The target is a response regulator from a Chloroflexota bacterium.

Target sequence: MTSDEPEATTHNETNRQTILLVVDDDEDIGEFIAQALKDETPYQVLHVTDAARALETINSIKPSLFILDYSLPGIDGLKLADHLHLVEGLETIPIVMMSAVSPPAKEMRKRKITFLSKPFELNDLFATIEKLLAEQKK

Starting minibinder: EEEEIRELLSELLNFAFSALEYVRREPPSSYDLDEIEEGVEKPFEEAEKEIEEDEEREEEERERLRRRVRRRRRIFRRIMRRRRR

Computed backbone of the complex, before any changes:
Amino acid sequence: MTSDEPEATTHNETNRQTILLVVDDDEDIGEFIAQALKDETPYQVLHVTDAARALETINSIKPSLFILDYSLPGIDGLKLADHLHLVEGLETIPIVMMSAVSPPAKEMRKRKITFLSKPFELNDLFATIEKLLAEQKK
Amino acid sequence: EEEEIRELLSELLNFAFSALEYVRREPPSSYDLDEIEEGVEKPFEEAEKEIEEDEEREEEERERLRRRVRRRRRIFRRIMRRRRR
């Protein structure tokens, strides 16, 4: 009777637990990105608008990939990425960073973060996500 | 054919996204939301027309494409309404 899963009731045996977490304080941009991902991929997609919500969310949900805006209220995305990667079980979870400015090369080298420079095309975001998820599942 | 429509949908998605980023980035006094919304809506209308007129494609596939376009269009409209408040 409980075989009717809430959101993905058919063919959900494989990627049912693949969750993308979008962290972007702009509700409109974050919503647009999240819905585009829901339309173009079979993944579950969540959107939160600040780092506190992101850190709360990972207490109960294990995302397979993070999509972070660099400019967040109260903390930059690099610091959030560091916090996320310190969580047990999330140490190697890929992070895509969306930013209008490139972080210093030194900061990028010491972190496993894929940078997507604004302005970017959403197709580049989709391709980046698929590549990172494919590499992780090996 | 399918590649042409897929490319059209991708261009529309990117165009809508660019408009939203522009509105986030620029001061409200520097743009007219009605003009921006119309500029994005017109290509959506053309895409729906091209999908409907694509006689080489099976109806099931045309319906899938129509749903994708309509969903993107609905989300864009909703966001534009929020921006006006």

Every structure and binding outcome described here is a computed prediction, not a measurement.

Round 1 makes S10E and R83D in the starting binder, our initial reference, and the pair is predicted to impair binding. S10, in the binder's first helix, hydrogen-bonds to target N123, whereas E10 sits near the negative charge of target E40. R83, in the third helix, forms salt bridges with target D26 and D28, whereas D83 sets its own carboxylate beside D28. Both substitutions exchange attraction for likely repulsion, so either could be responsible.

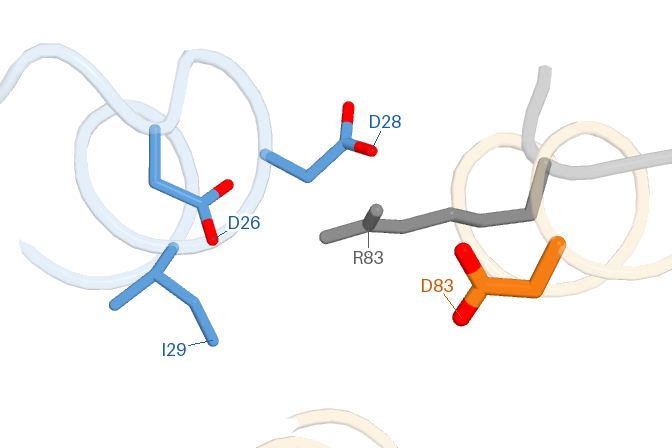
R83D near target D26, D28 and I29, with the old side chain in gray, the new one in orange and target residues in blue. Here and below, any dashes link polar atoms that lie close in one sampled model; only those that persist from model to model count as bonds in the text.

Round 2 tries R24S with R83Y, which is predicted to impair binding severely. In the reference, the binder's R24 reaches from the first helix to pair with target D24 and D26 and rest against I29. Neither serine nor tyrosine carries a charge, so this acidic patch probably loses the pull of both arginines. The variant cannot be placed reliably on the target, leaving no new contacts to interpret.

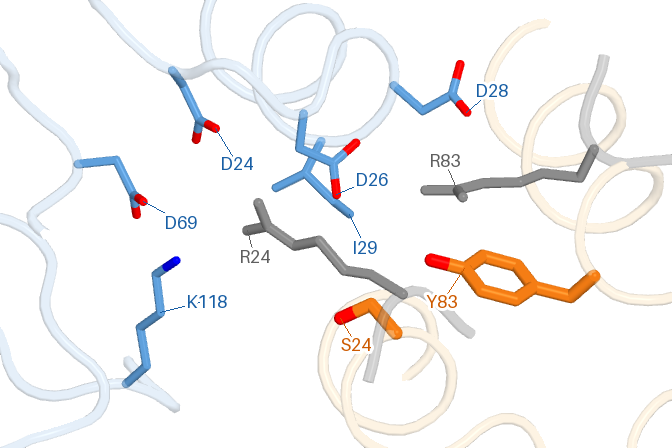
R24S and R83Y by target D24, D26, D28 and K118.

L13T and R24Y follow in round 3, and the prediction is greatly impaired binding. Again the binder finds no dependable position. Its L13 normally nestles against target F32, A36, L122 and F126, a hydrophobic surface that the smaller, more polar threonine should cover less well. Tyrosine at 24 offers bulk but cannot make arginine's salt bridges.

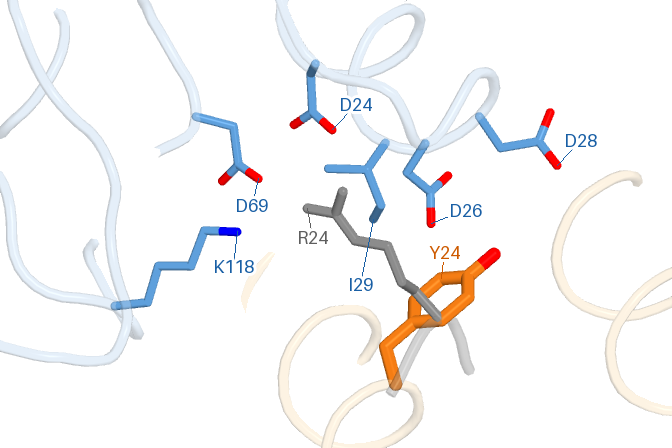
R24Y among target D24, D26, I29 and K118.

Round 4 combines N14D with R72V and is predicted to leave binding about the same. Like N14, the binder's D14 touches target E121 and hydrogen-bonds to the L122 backbone. It adds a hydrogen bond to N123 but brings a like charge toward E121. In the third helix, V72 trades a salt bridge with target E40 for contact with F32. Gains and losses may cancel, and the reference stays.

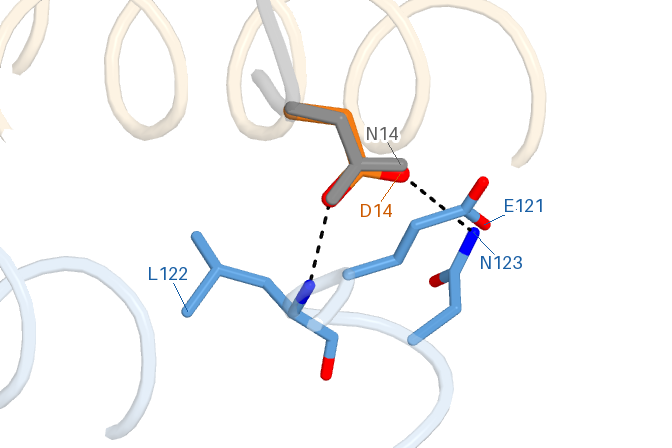
N14D beside target E121, L122 and N123.

In round 5, N14S and R72H are predicted to improve binding greatly. The binder's S14 keeps the hydrogen bond to the target's L122 backbone, and its small, neutral side chain adds one to E121. H72 gives up the E40 salt bridge to lie against target F32, Q35 and A36, hydrogen-bonding to the backbone of F32 and A36. A ring that can both pack and hydrogen-bond plausibly suits this helical surface, although the two substitutions cannot be credited separately. Both enter the new reference.

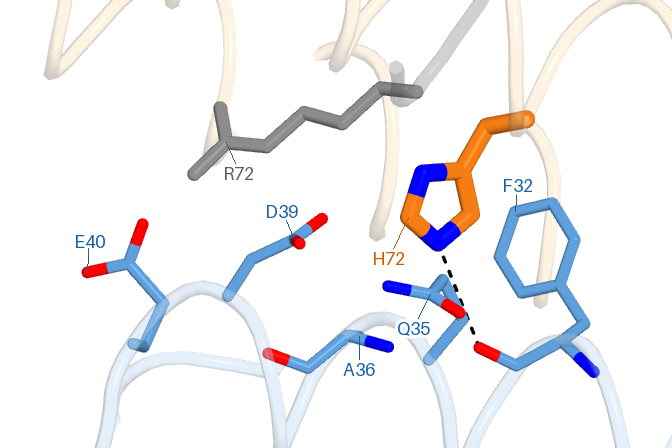
R72H against target F32, Q35 and A36.

Round 6 tests F17I and R71I, a combination predicted to impair binding. The binder's F17, in the first helix, spans target I29, F32, I33 and F120. I17 retains F32 and I33 and picks up L122, but loses I29 and F120, perhaps because isoleucine branches close to the backbone and reaches less far. In the third helix, I71 still touches target Q35 but cannot replace R71's salt bridge with D39.

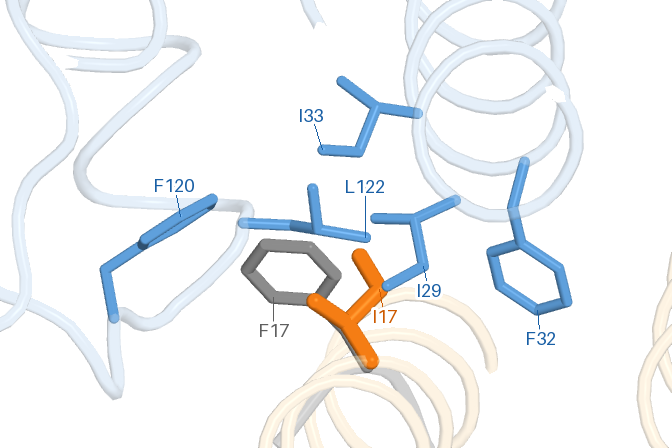
F17I with target I29, F32, I33, F120 and L122.

Pairing F17I with R24D in round 7 is predicted to impair binding sharply. The binder's I17 now touches only target F32 and L122. Its R24, which pairs with target D24 and D25 in the reference, becomes an aspartate close to target D26. Since F17I appears in round 6 too, the larger loss here suggests that reversing this charge is especially costly.

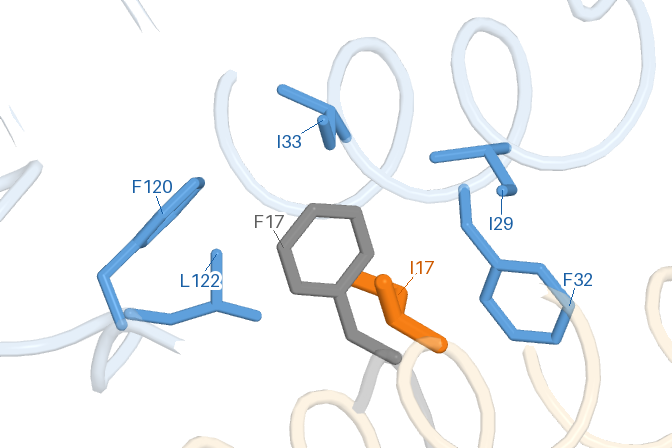
F17I near target F32, I33, F120 and L122.

Round 8 introduces I75M and I79S, both in the third helix, and binding is predicted to improve. The binder's flexible M75 preserves isoleucine's contacts with target E31 and F32 and extends to Q35. S79 stays against target D28 and lets go of I29, which the binder's E21 now touches. A small polar residue may be more comfortable than isoleucine beside an aspartate, but either substitution could supply the gain. The reference takes on both.

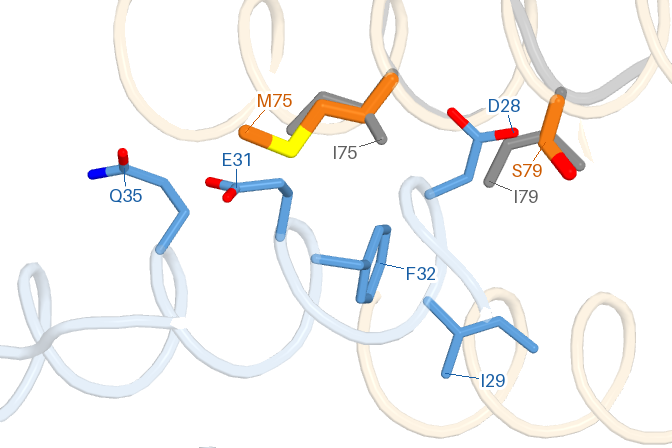
I75M and I79S along target D28, I29, E31, F32 and Q35.

With L13F and M75F in round 9, the design is predicted to suffer greatly impaired binding. The binder's L13 touches just target F32 in this reference, while F13 also reaches I33, A36, F120 and L122. F75 keeps target E31 and F32 but loses Q35, and the binder's S14 loses its hold on target E121. The added rings may disturb how the helices sit. Broader contact at one position does not guarantee a better prediction.

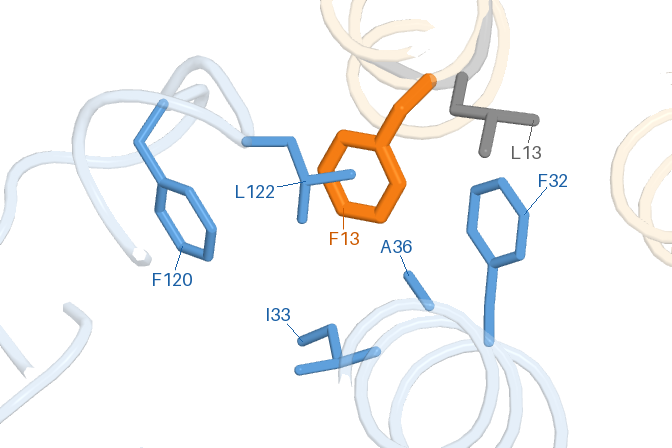
L13F among target F32, I33, A36, F120 and L122.

Round 10 brings R68K and R83Y, which are predicted to impair binding heavily. The binder's R68, in the third helix, forms salt bridges with both target D39 and E40, while K68 keeps only the E40 bridge, perhaps because lysine lacks arginine's broad charged tip. Y83 reduces the salt bridge with target D26 to a hydrogen bond. These modest-looking changes weaken charge pairing at both ends of the helix's contact surface, which may explain the large effect.

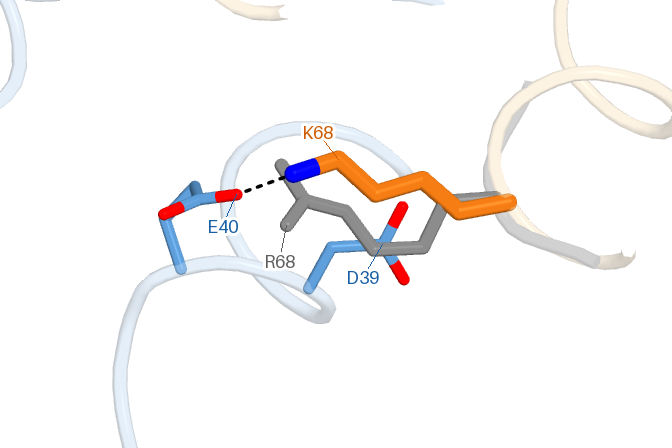
R68K facing target D39 and E40.

The substitutions in round 11 are S14N and A16P, and the predicted result is badly impaired binding. Restoring the binder's N14 removes the hydrogen bond to target E121. A16 rests on target F32, but P16 makes no consistent contact. The binder shifts, and its L20 leaves F32 as well. Proline lacks the backbone NH that a helix needs, so distortion of the first helix is a likely contributor.

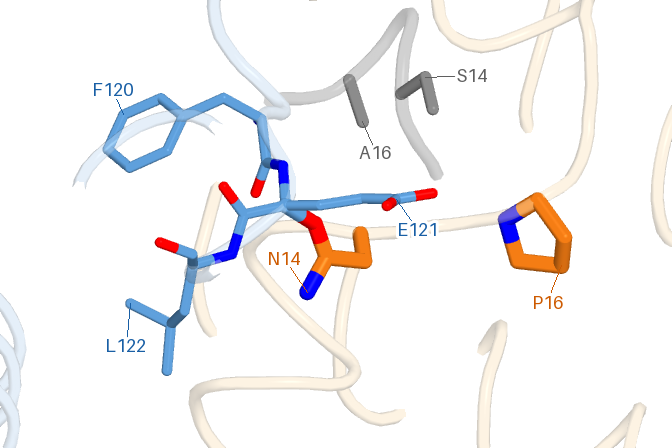
S14N and A16P with target F120, E121 and L122, the old binder overlaid on the new pose.

Round 12 makes F17L and M75I, which together are predicted to improve binding. The binder's L17 loses target I29 but keeps F32, I33 and F120, the last of which isoleucine misses in both its rounds. Leucine's shape may therefore fit this hydrophobic site better than isoleucine's. Position 75 returns to its starting residue, keeping target E31 and F32 and exchanging Q35 for D28. The contacts do not clearly explain the gain. Both substitutions pass into the reference.

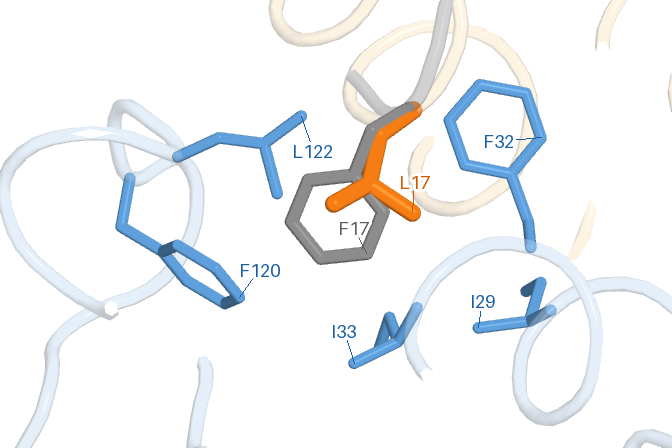
F17L by target I29, F32, I33 and F120.

L20F and I75Y, in round 13, are predicted to impair binding markedly. In the binder's first helix, F20 retains leucine's contacts with target I29 and F32 and adds D28. Y75 abandons target D28, E31 and F32 to touch and hydrogen-bond with Q35. As in round 9, an aromatic residue at 75 accompanies the loss of contact between binder S14 and target E121. A large ring may fit poorly here, though F20 could share the blame.

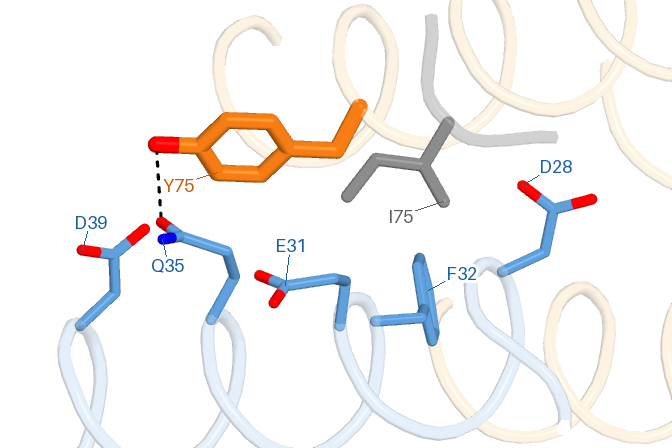
I75Y near target D28, E31, F32 and Q35.

Round 14 pairs L13F with S79D, and little change in binding is predicted. This time the binder's F13 touches only target F32, just as leucine does. D79 stays against target D28, with no evident net penalty despite the like charges of D26 and D28. The tolerance for F13 points toward M75F as the trouble in round 9, although the surrounding sequence differs. The reference is kept.

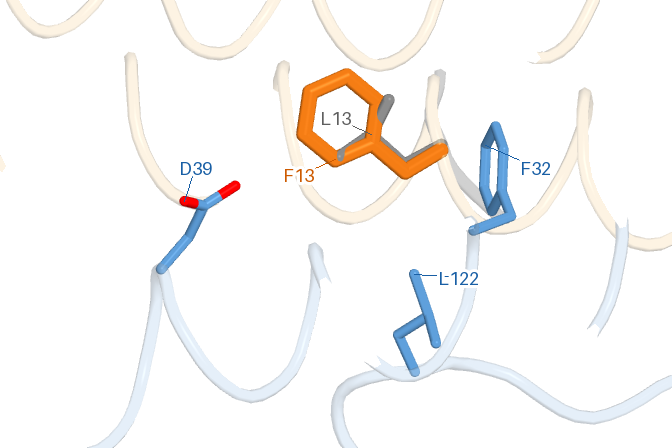
L13F with target F32, D39 and L122.

In round 15, S10H and R82K leave predicted binding essentially unchanged. The binder's H10 preserves serine's hydrogen bond to target N123, adds one to E40, and lies against both residues and F126. In the third helix, K82 reproduces arginine's salt bridges with target E27 and D28, so lysine seems adequate there. The extra contacts at position 10 bring no clear benefit, and neither substitution is adopted.

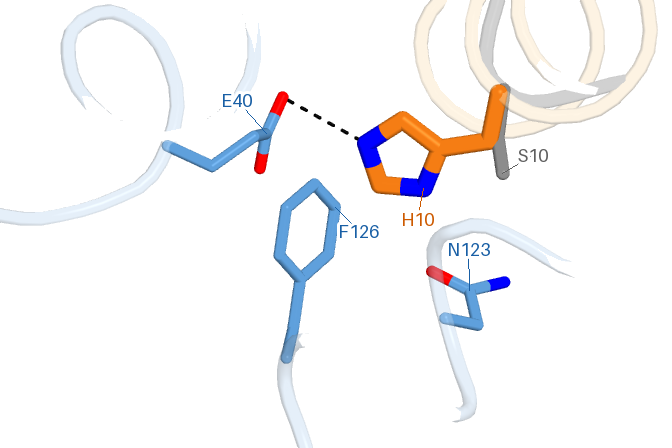
S10H beside target E40, N123 and F126.

Round 16 tries R24M with S79E and is predicted to impair binding drastically. The binder's M24 still rests on target D26 and I29 but loses arginine's salt bridges with D24, D25 and D69. E79 brings negative charge near target D26 and D28, while binder R82 and R83 lose their bridges to target E27 and D26, respectively. Given the tolerance for aspartate at 79, the missing charge at 24 is the stronger suspect, though the longer glutamate may contribute.

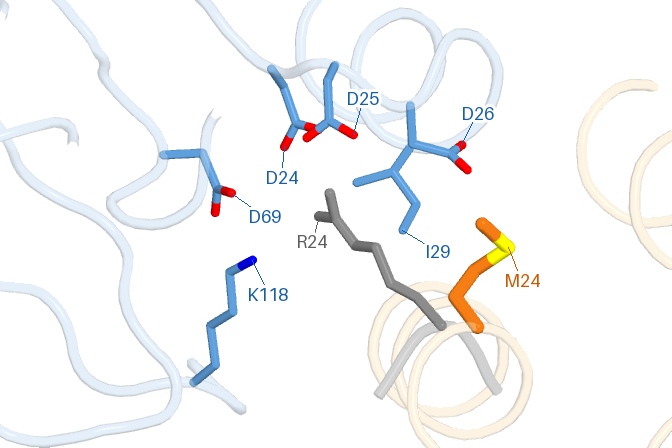
R24M among target D24, D25, D26, I29 and D69.

The best design overall comes from round 12. It differs from the start by N14S, F17L, R72H and I79S, has a confidently modelled interface, and is predicted to bind far better.

Final minibinder: EEEEIRELLSELLSFALSALEYVRREPPSSYDLDEIEEGVEKPFEEAEKEIEEDEEREEEERERLRRRVRRHRRIFRRSMRRRRR

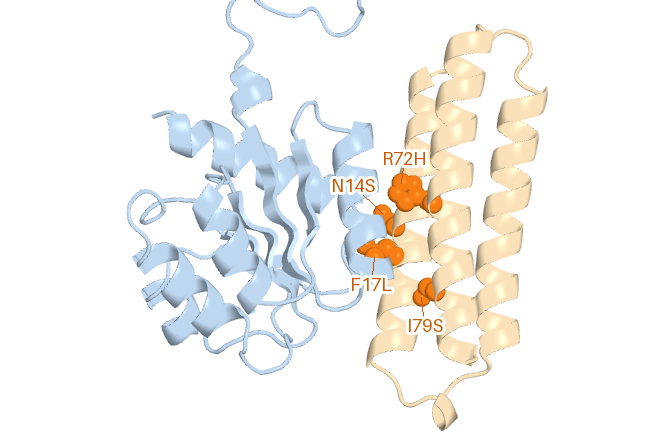
The final complex, with the target in pale blue, the binder in pale orange and side chains that differ from the start as orange spheres.

For this target, the predictions favor a hydrophobic center surrounded by positive charge. Binder L13, A16, L17, L20 and I75 gather around target F32, with L17 also reaching I33 and F120. Leucine or phenylalanine serves at 13 and 17, and isoleucine or methionine at 75. The favored polar residues are serine at 14, facing target E121 and the L122 backbone, histidine at 72, against the helix bearing F32, and serine at 79, beside D28.

The most consistent preference is for arginine at binder position 24, facing target D24, D25 and D69, since every variant that replaces it is predicted to bind far worse. The predictions also favor arginine at 83 for target D26 and at 68 and 71 for D39, with R68 also reaching E40. Binder R78 pairs with target D28 and E31, and either arginine or lysine suits 82.

They argue against removing or reversing those charges, and against glutamate at binder position 10, isoleucine at 17, proline at 16 and large aromatic rings at 75. Because the substitutions come in pairs, each single-position preference remains an inference.